# A minibinder against bacterial molybdenum cofactor guanylyltransferase

Target sequence: MDKAMITKATSTHRRIAGIVLAGGQSSRMGTNKALLPYRGRPLVEHMMEKLRQAGCADVHISGEVPGYKGIPDTARFEGPARAMMGLMGHFRGKYDGYLFVPVDMPLLAPEALEALLRHESSAFYEGHPLPAFITSAPADYDGPSVKGALQAAGARAISLPERWEQGMANINTKEEWETIAS

Starting binder: NNEFYFWMLRQIIAYFMRRLRDSDDPEDRRFARRMAEMFLEEFREFREEYGGEEEERDEREFEEFLRRH

The predicted pose of the binder on its target:
């Protein structure tokens, strides 16, 4: 167990930006998924609340979500890694770290996010490049993958408790949505 | 796929229509109306390209709701 890497005292005064990755394809589906209602609220609001509950100082939306203030994705349609790098560049000097979640993980437990946030340095769950905690943006990373960005940031893969495994699912089909909404 | 996108649009439109109907705050009602109208236009455009009679009926029902509220 990595108990020495998690302390409550070390995360309470750092300014961590929570980021909902809502940018997507220019397709009608990609930009609208963030507004799909889940348990009485748009999905993007659920994800923002999870980041607040985890202890992020501020929460931002990456991408253009109708009706919400978002940060334009300057690397549009180039995937989440490019969006993350652009976002960290946009906020350079303002935060001690970033906690990224994709908008399509409605089952993600806030406790799983809080656990990442408590690490002293960049961390993610083994096998799941997102959600991602990054404390030191990789200066020269120019690749396409989130895993590559995490490696360049020196991020540590941590064990994923079984109770949080379901929360790492991206929900992408009507059947999946109906199953979790019932 | 097209079936999933129609389903998604229905969920979004219905949510904002309920919010328009149920909110006590005039500013929130205006927001909900704008959102419902925006997504109804998206639904209409997608229906014109990929939809059938079921989607045409849904569109008319959504339009009627917005006219009444």
């Amino acid at each position: 167990m990595d108990k020495a890497m998690i302390t409550k005292a070390t995360s309470t005064h750092r300014r961590i930006a929570g980021i909902v990755l809502a940018g997507g394809q220019s397709s009608r589906m990609g930009t609208n998924k963030a507004l799909l209602p889940y348990r009485g609220r748009p999905l993007v609001e659920h994800m923002m609340e999870k980041l607040r509950q985890a202890g992020c100082a501020d929460v931002h939306i990456s991408g253009e979500v109708p009706g919400y203030k978002g940060i334009p994705d300057t690397a549009r349609f180039e995937g989440p890694a490019r969006a993350m790098m652009g976002l960290m560049g946009h906020f350079r000097g303002k935060y001690d770290g970033y906690l990224f979640v994709p908008v399509d993980m409605p089952l993600l437990a806030p406790e799983a996010l809080e656990a990442l946030l408590r690490h002293e340095s960049s961390a993610f769950y083994e096998g799941h490049p997102l959600p991602a905690f990054i404390t030191s943006a990789p200066a020269d990373y120019d690749g396409p993958s989130v895993k590559g960005a995490l490696q360049a940031a020196g991020a540590r893969a941590i064990s994923l408790p079984e109770r949080w495994e379901q929360g790492m699912a991206n929900i992408n089909t009507k059947e999946e949505w109906e199953t979790i909404a019932s | 796929n097209n079936e999933f996108y129609f389903w998604m649009l229905r969920q979004i439109i219905a949510y904002f229509m309920r919010r328009l109907r149920d909110s006590d705050d005039p500013e929130d009602r205006r927001f909900a109306r704008r959102m419902a109208e925006m997504f109804l236009e998206e639904f209409r455009e997608f229906r014109e390209e990929y939809g059938g009679e079921e989607e045409e009926r849904d569109e008319r029902e959504f339009e009627e709701f917005l006219r009444r509220h």

Every structure, gain, loss and tie described here is computed rather than measured.

## The surface around target Leu35 and Asn32

Our model estimates that M35T leaves binding about unchanged. Binder Met35, in helix 2, rests against target Leu35, Pro66 and Gly67, whereas the shorter threonine only grazes Leu35 and Pro66. Binder Tyr15 loses target Arg41, but binder Phe16 gains contact with Leu35, which may compensate. The starting design remains the current lead.

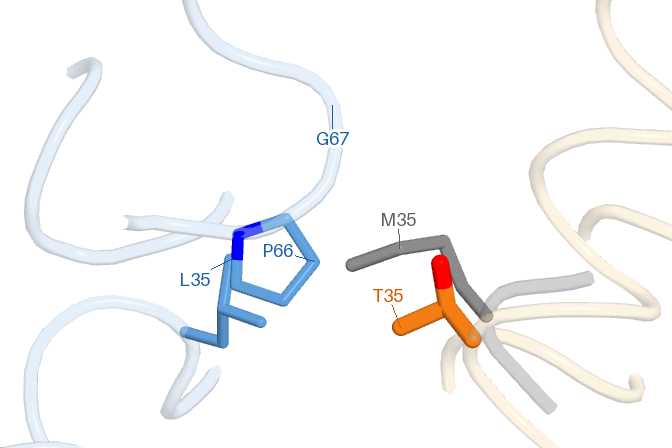
M35T beside target Leu35, Pro66 and Gly67, with the old side chain gray, the new one orange and target residues blue. Throughout, dashed lines are the polar contacts of just the one model drawn; only those that persist from model to model count as bonds in the text.

If F4Q with I12Y is tested, it is predicted to come out far behind the current lead. Binder Phe4 lies against target Met29, Asn172, Thr173, Lys174 and Trp177, and binder Ile12 against target Asn32, Leu35 and Leu36. The mutant cannot be placed reliably on the target. Losing a ring or crowding a snug site could each be responsible, and neither replacement is kept.

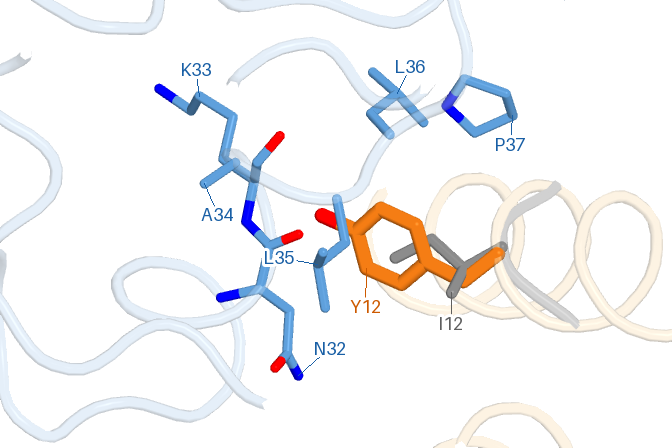
I12Y laid onto the earlier design's pose, near target Asn32, Leu35 and Leu36.

The predicted outcome of Y5E, M38I and E56L for engagement of the target is an improvement. Binder Tyr5 touches target Arg28 and Met29 and hydrogen-bonds to Asn32, while Glu5 keeps only Met29. Binder Ile38 meets target Pro66 more lightly than methionine does, and position 56, in helix 3, has no lasting target contact either way. Binder Met8 also loses target Asn32, and binder Glu42 and Glu45 lose their salt bridges to Arg28, so the contacts do not explain the gain. All three replacements enter the current lead.

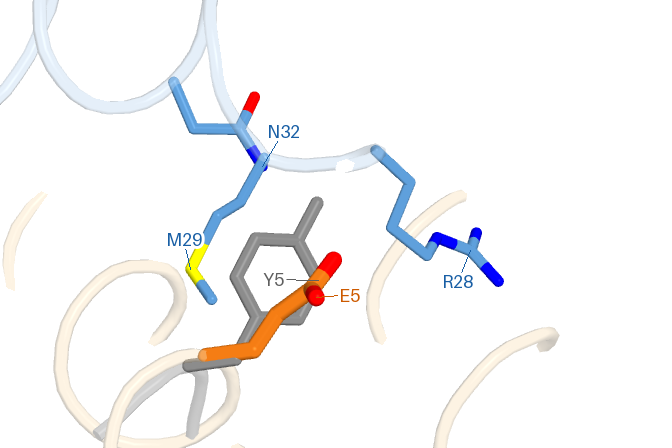
Y5E beside target Arg28, Met29 and Asn32.

## Helix 1 against target Lys33 and Leu36

For the mutant with M8Y, L9V and F31H, computed binding shows a large loss relative to the current lead. Binder Tyr8 keeps methionine's contacts with target Lys33 and Leu36, and position 9 trades a faint touch on target Asn32 for contact with Met29. Binder His31 only skims target Gly67, where phenylalanine sits closely, and binder Met35 loses target Leu35. A loosened helix 2 may contribute, though no replacement is isolated.

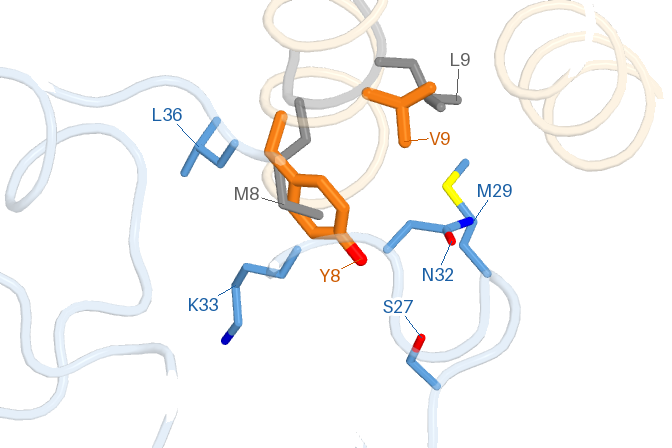
M8Y and L9V near target Met29, Asn32, Lys33 and Leu36.

If M8W, Q11V and F46E are made, the binder is expected to bind much worse. Binder Trp8 adds target Met29 and Asn32 to its neighbours, and Val11 retains glutamine's contacts with target Leu36 and Pro37. Binder position 46, previously unengaged, forms a salt bridge with target Arg28. However, binder Phe4 loses target Trp177, suggesting that new contacts can come at the cost of a more useful one.

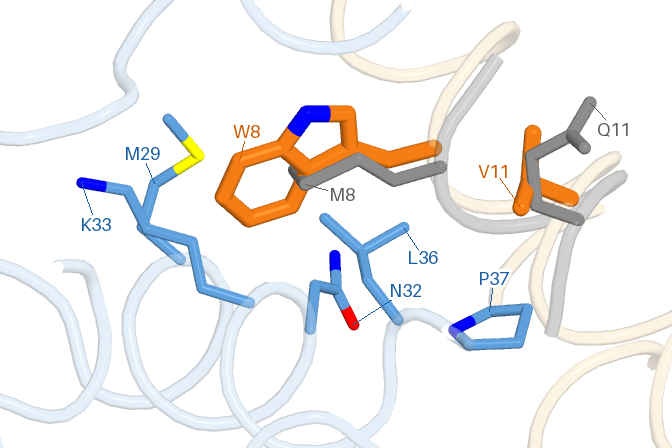
M8W and Q11V with target Met29, Asn32, Lys33, Leu36 and Pro37.

Our model estimates that M8I alone makes little difference to binding. Isoleucine keeps target Leu36 and exchanges Lys33 for Asn32, while binder Tyr15 gains a hydrogen bond to the backbone of target Gly40. A nonpolar side chain of about methionine's size seems sufficient here. The current lead keeps Met8.

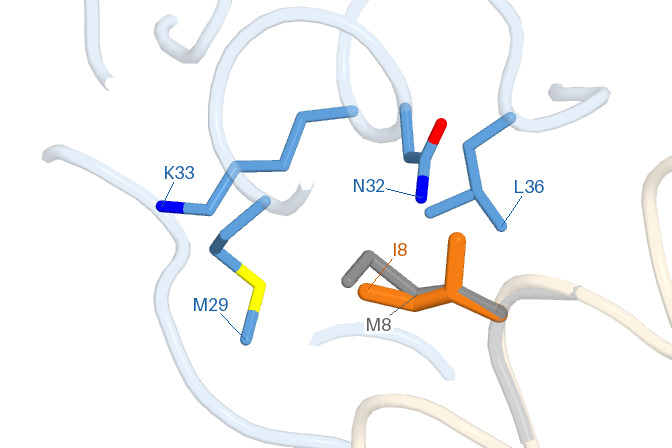
M8I among target Met29, Asn32, Lys33 and Leu36.

## Near target Pro66 and Pro42

If E42R is tested, it is predicted to come out ahead of the current lead. Binder Glu42 hydrogen-bonds to target Asn32, whereas arginine only brushes Asn32 and Pro66. The gain belongs to this charge reversal alone, although such light contacts do not account for it. Arg42 is carried forward.

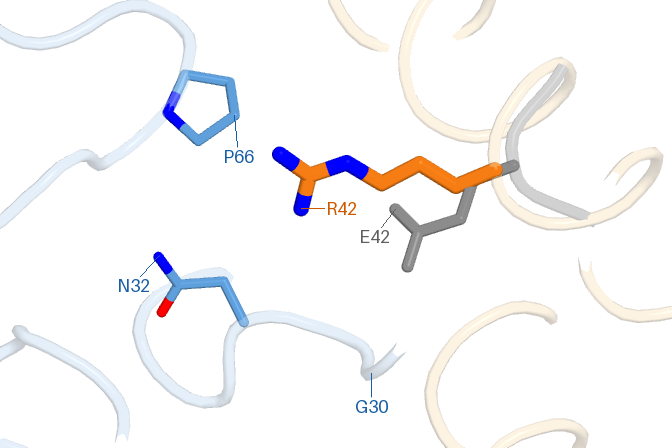
E42R beside target Gly30, Asn32 and Pro66.

The modelled outcome of F16L for engagement of the target is a large loss. Binder Phe16 just reaches target Pro42, and leucine has no persistent target contact. Binder Glu5 gains a hydrogen bond to target Thr31. These small differences hardly explain the result, so the ring may instead support the binder's own helix packing. Phe16 stays.

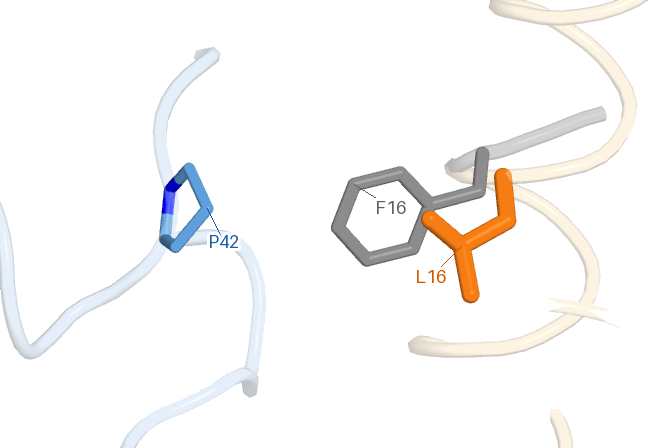
F16L near target Pro42.

## Helix 1 from target Trp177 to Met29

When binding is computed for the W7Y and I12W mutant, the result is a large loss relative to the current lead. Binder Trp7 spans target Leu36, Lys174 and Trp177, and binder Ile12 sits against target Leu35 and Leu36. No dependable bound arrangement emerges for the mutant. This echoes the mutant containing I12Y and suggests that position 12 lacks room for a ring, though both carry a second replacement.

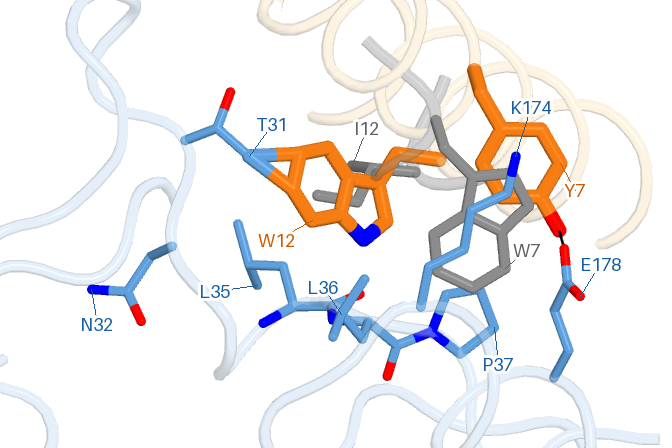
I12W and W7Y near target Asn32, Leu35, Leu36, Lys174 and Glu178.

If W7F alone is made, the binder is predicted to bind about equally well. Phenylalanine keeps target Lys174 and Trp177 but gives up Leu36, and binder Glu3 comes near the similarly charged target Glu175. The smaller ring apparently covers enough of this surface. The current lead retains Trp7.

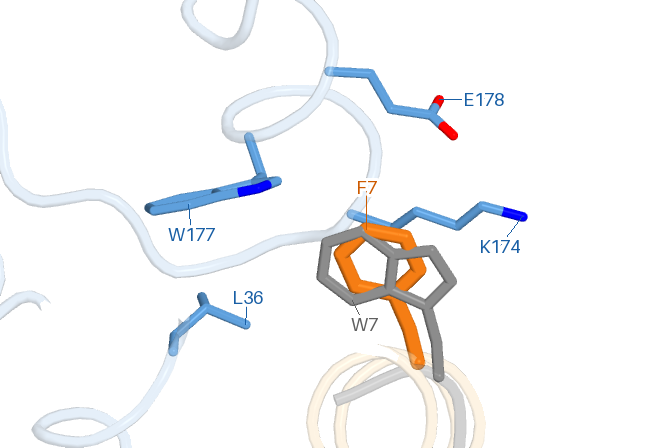
W7F with target Leu36, Lys174, Trp177 and Glu178.

Our model estimates that E5D, M8L and F46L together leave binding much the same. Binder Leu8 keeps target Lys33 and Leu36 and adds Asn32, again suggesting that a medium aliphatic side chain suits the site. Binder positions 5 and 46 have no steady partner in the current lead, but Asp5 grazes target Met29 and Leu46 settles against it. Binder Ile12 loses target Leu36. None of the replacements is adopted.

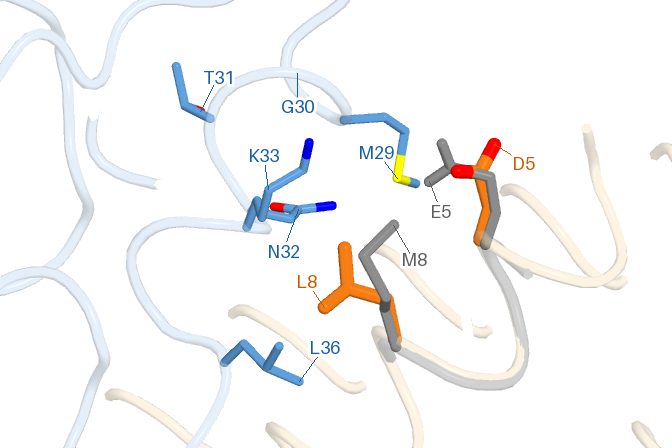
M8L and E5D near target Met29, Asn32, Lys33 and Leu36.

## The target loops at Thr173 and Pro66

If F4Q with M35N is tested, it is expected to fall far behind the current lead. Binder Phe4 covers target Asn172, Thr173 and Lys174, whereas glutamine touches Thr173 and hydrogen-bonds to the Lys174 backbone. Binder Asn35 keeps target Pro66 but loses Leu35 and Gly67, and binder Phe16 picks up Leu35. Since threonine is tolerated at position 35, the missing ring is the likelier cause, though asparagine may contribute.

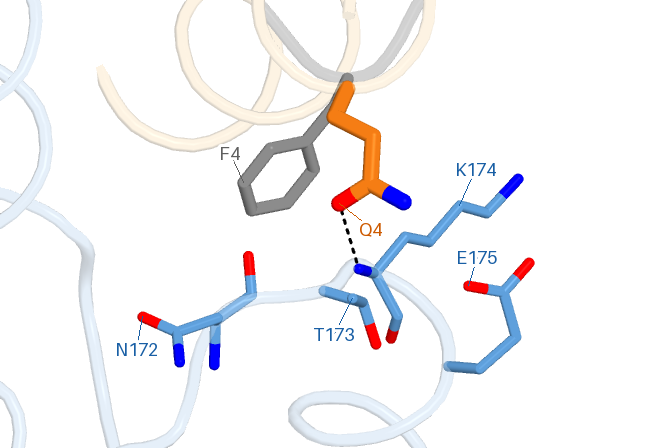
F4Q beside target Asn172, Thr173, Lys174 and Glu175.

The computed outcome of R18E with F39M for engagement of the target is an improvement. Binder Phe39 touches target Leu35 and Pro66, while methionine keeps only Leu35. Binder position 18 has no stable target contact before or after. A flexible methionine might let helix 2 settle better, or the altered charge might help, but the contacts do not settle the cause. Both replacements join the current lead.

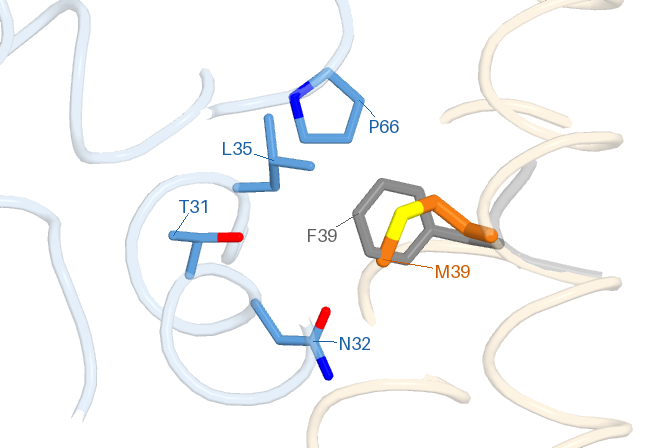
F39M with target Thr31, Asn32, Leu35 and Pro66.

For the mutant with F4T, M35Y and E45D, predicted binding shows a large loss relative to the current lead. Binder Thr4 retains only target Thr173, giving up Asn172, Lys174 and Trp177, and binder Tyr35 retains only target Pro66. Binder Glu45 forms a salt bridge with target Arg28 in the current lead, whereas the shorter aspartate merely brushes Met29. Binder Glu5, Met8 and Leu9 gain target Thr31, but Glu5 and Ile12 lose target Asn32, and binder Arg42 loses Arg28. Both helices appear to be disturbed.

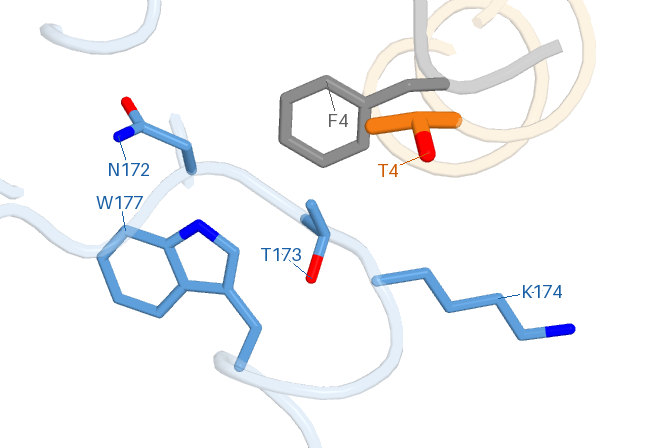
F4T near target Asn172, Thr173, Lys174 and Trp177.

## Around target Trp177 and Glu178

If F4Y, W7F and R42P are made, the binder is predicted to bind far worse. Binder Tyr4 keeps phenylalanine's contacts and adds a hydrogen bond to target Trp177. Binder Phe7 exchanges target Leu36 for Glu178, and binder Glu3 gains a salt bridge with target Lys174.

In the current lead, binder Arg42 lies against target Arg28, Met29 and Pro66 and hydrogen-bonds to Thr31, Asn32 and the Arg28 backbone. Proline only skims Met29, and the salt bridge from binder Glu45 also disappears. Because proline can distort a helix and W7F alone is about neutral, R42P is the main suspect, although F4Y is not cleared.

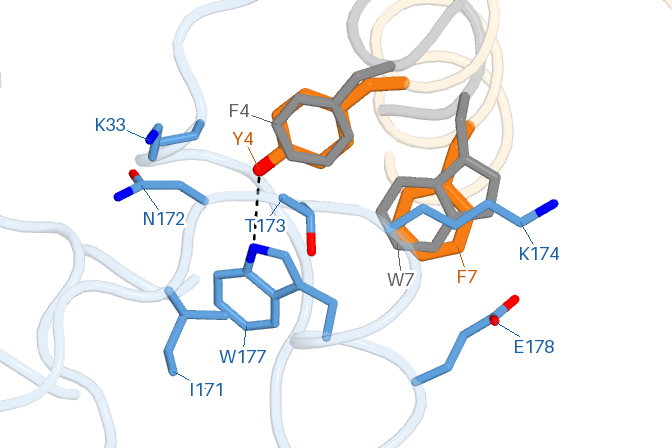
F4Y and W7F beside target Asn172, Thr173, Lys174, Trp177 and Glu178.

Our model estimates that Q11Y, F31L and F46K greatly diminish binding. Binder Tyr11 keeps target Pro37, trades Leu36 for Trp177 and hydrogen-bonds to Glu178. Binder Leu31 and Lys46 lose the contacts their phenylalanines make with target Gly67 and Met29, respectively. The binder shifts: its Phe16 gains target Leu35, but its Phe4, Glu5 and Trp7 lose target Trp177, Asn32 and Leu36, respectively. Tyr11 may compete with the neighbouring rings while helix 2 loses support.

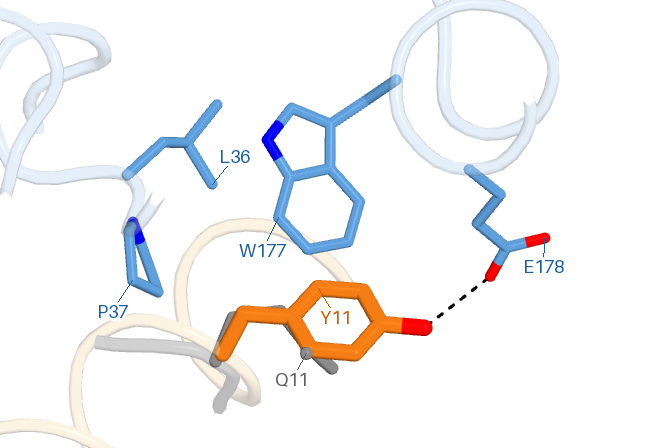
Q11Y with target Leu36, Pro37, Trp177 and Glu178.

## The whole interface

The best design carries Y5E, R18E, M38I, F39M, E42R and E56L. It is predicted to bind far better than the starting design, and its interface is modelled with confidence.

Final binder: NNEFEFWMLRQIIAYFMERLRDSDDPEDRRFARRMAEIMLERFREFREEYGGEEELRDEREFEEFLRRH

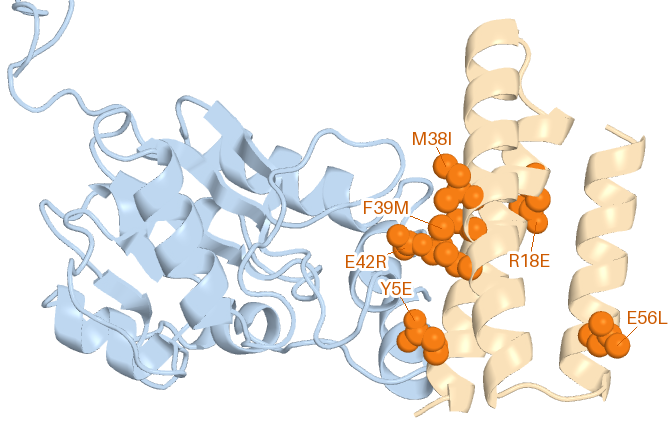
The final complex, with the target pale blue, the binder pale orange and side chains that differ from the start as orange spheres.

On binder helix 1, the predictions favor a largely nonpolar face. Phe4 covers target Asn172 through Lys174 and Trp177, with tryptophan or phenylalanine beside it at position 7. Methionine, isoleucine or leucine suits position 8, and isoleucine suits position 12, both near target Leu36. Binder Gln11 and Tyr15 continue along the target loop from Leu36 to Pro42, and binder Phe16 matters despite making little contact.

On helix 2, they favor Arg42, the only replacement with an isolated gain, which in the final design hydrogen-bonds along target Arg28, Thr31 and Asn32. Binder Glu45 pairs with target Arg28, while binder Phe31, Met35, Ile38, Met39 and Phe46 supply nonpolar surface across target Gly67, Pro66, Leu35 and Met29. Position 35 also tolerates threonine.

The predictions argue directly against leucine at binder position 16. With less certainty, because the evidence comes from combined replacements, they also argue against smaller polar residues at position 4, aromatic rings at 8, 11 or 12, replacing Phe31, charged residues at 46 and proline at 42.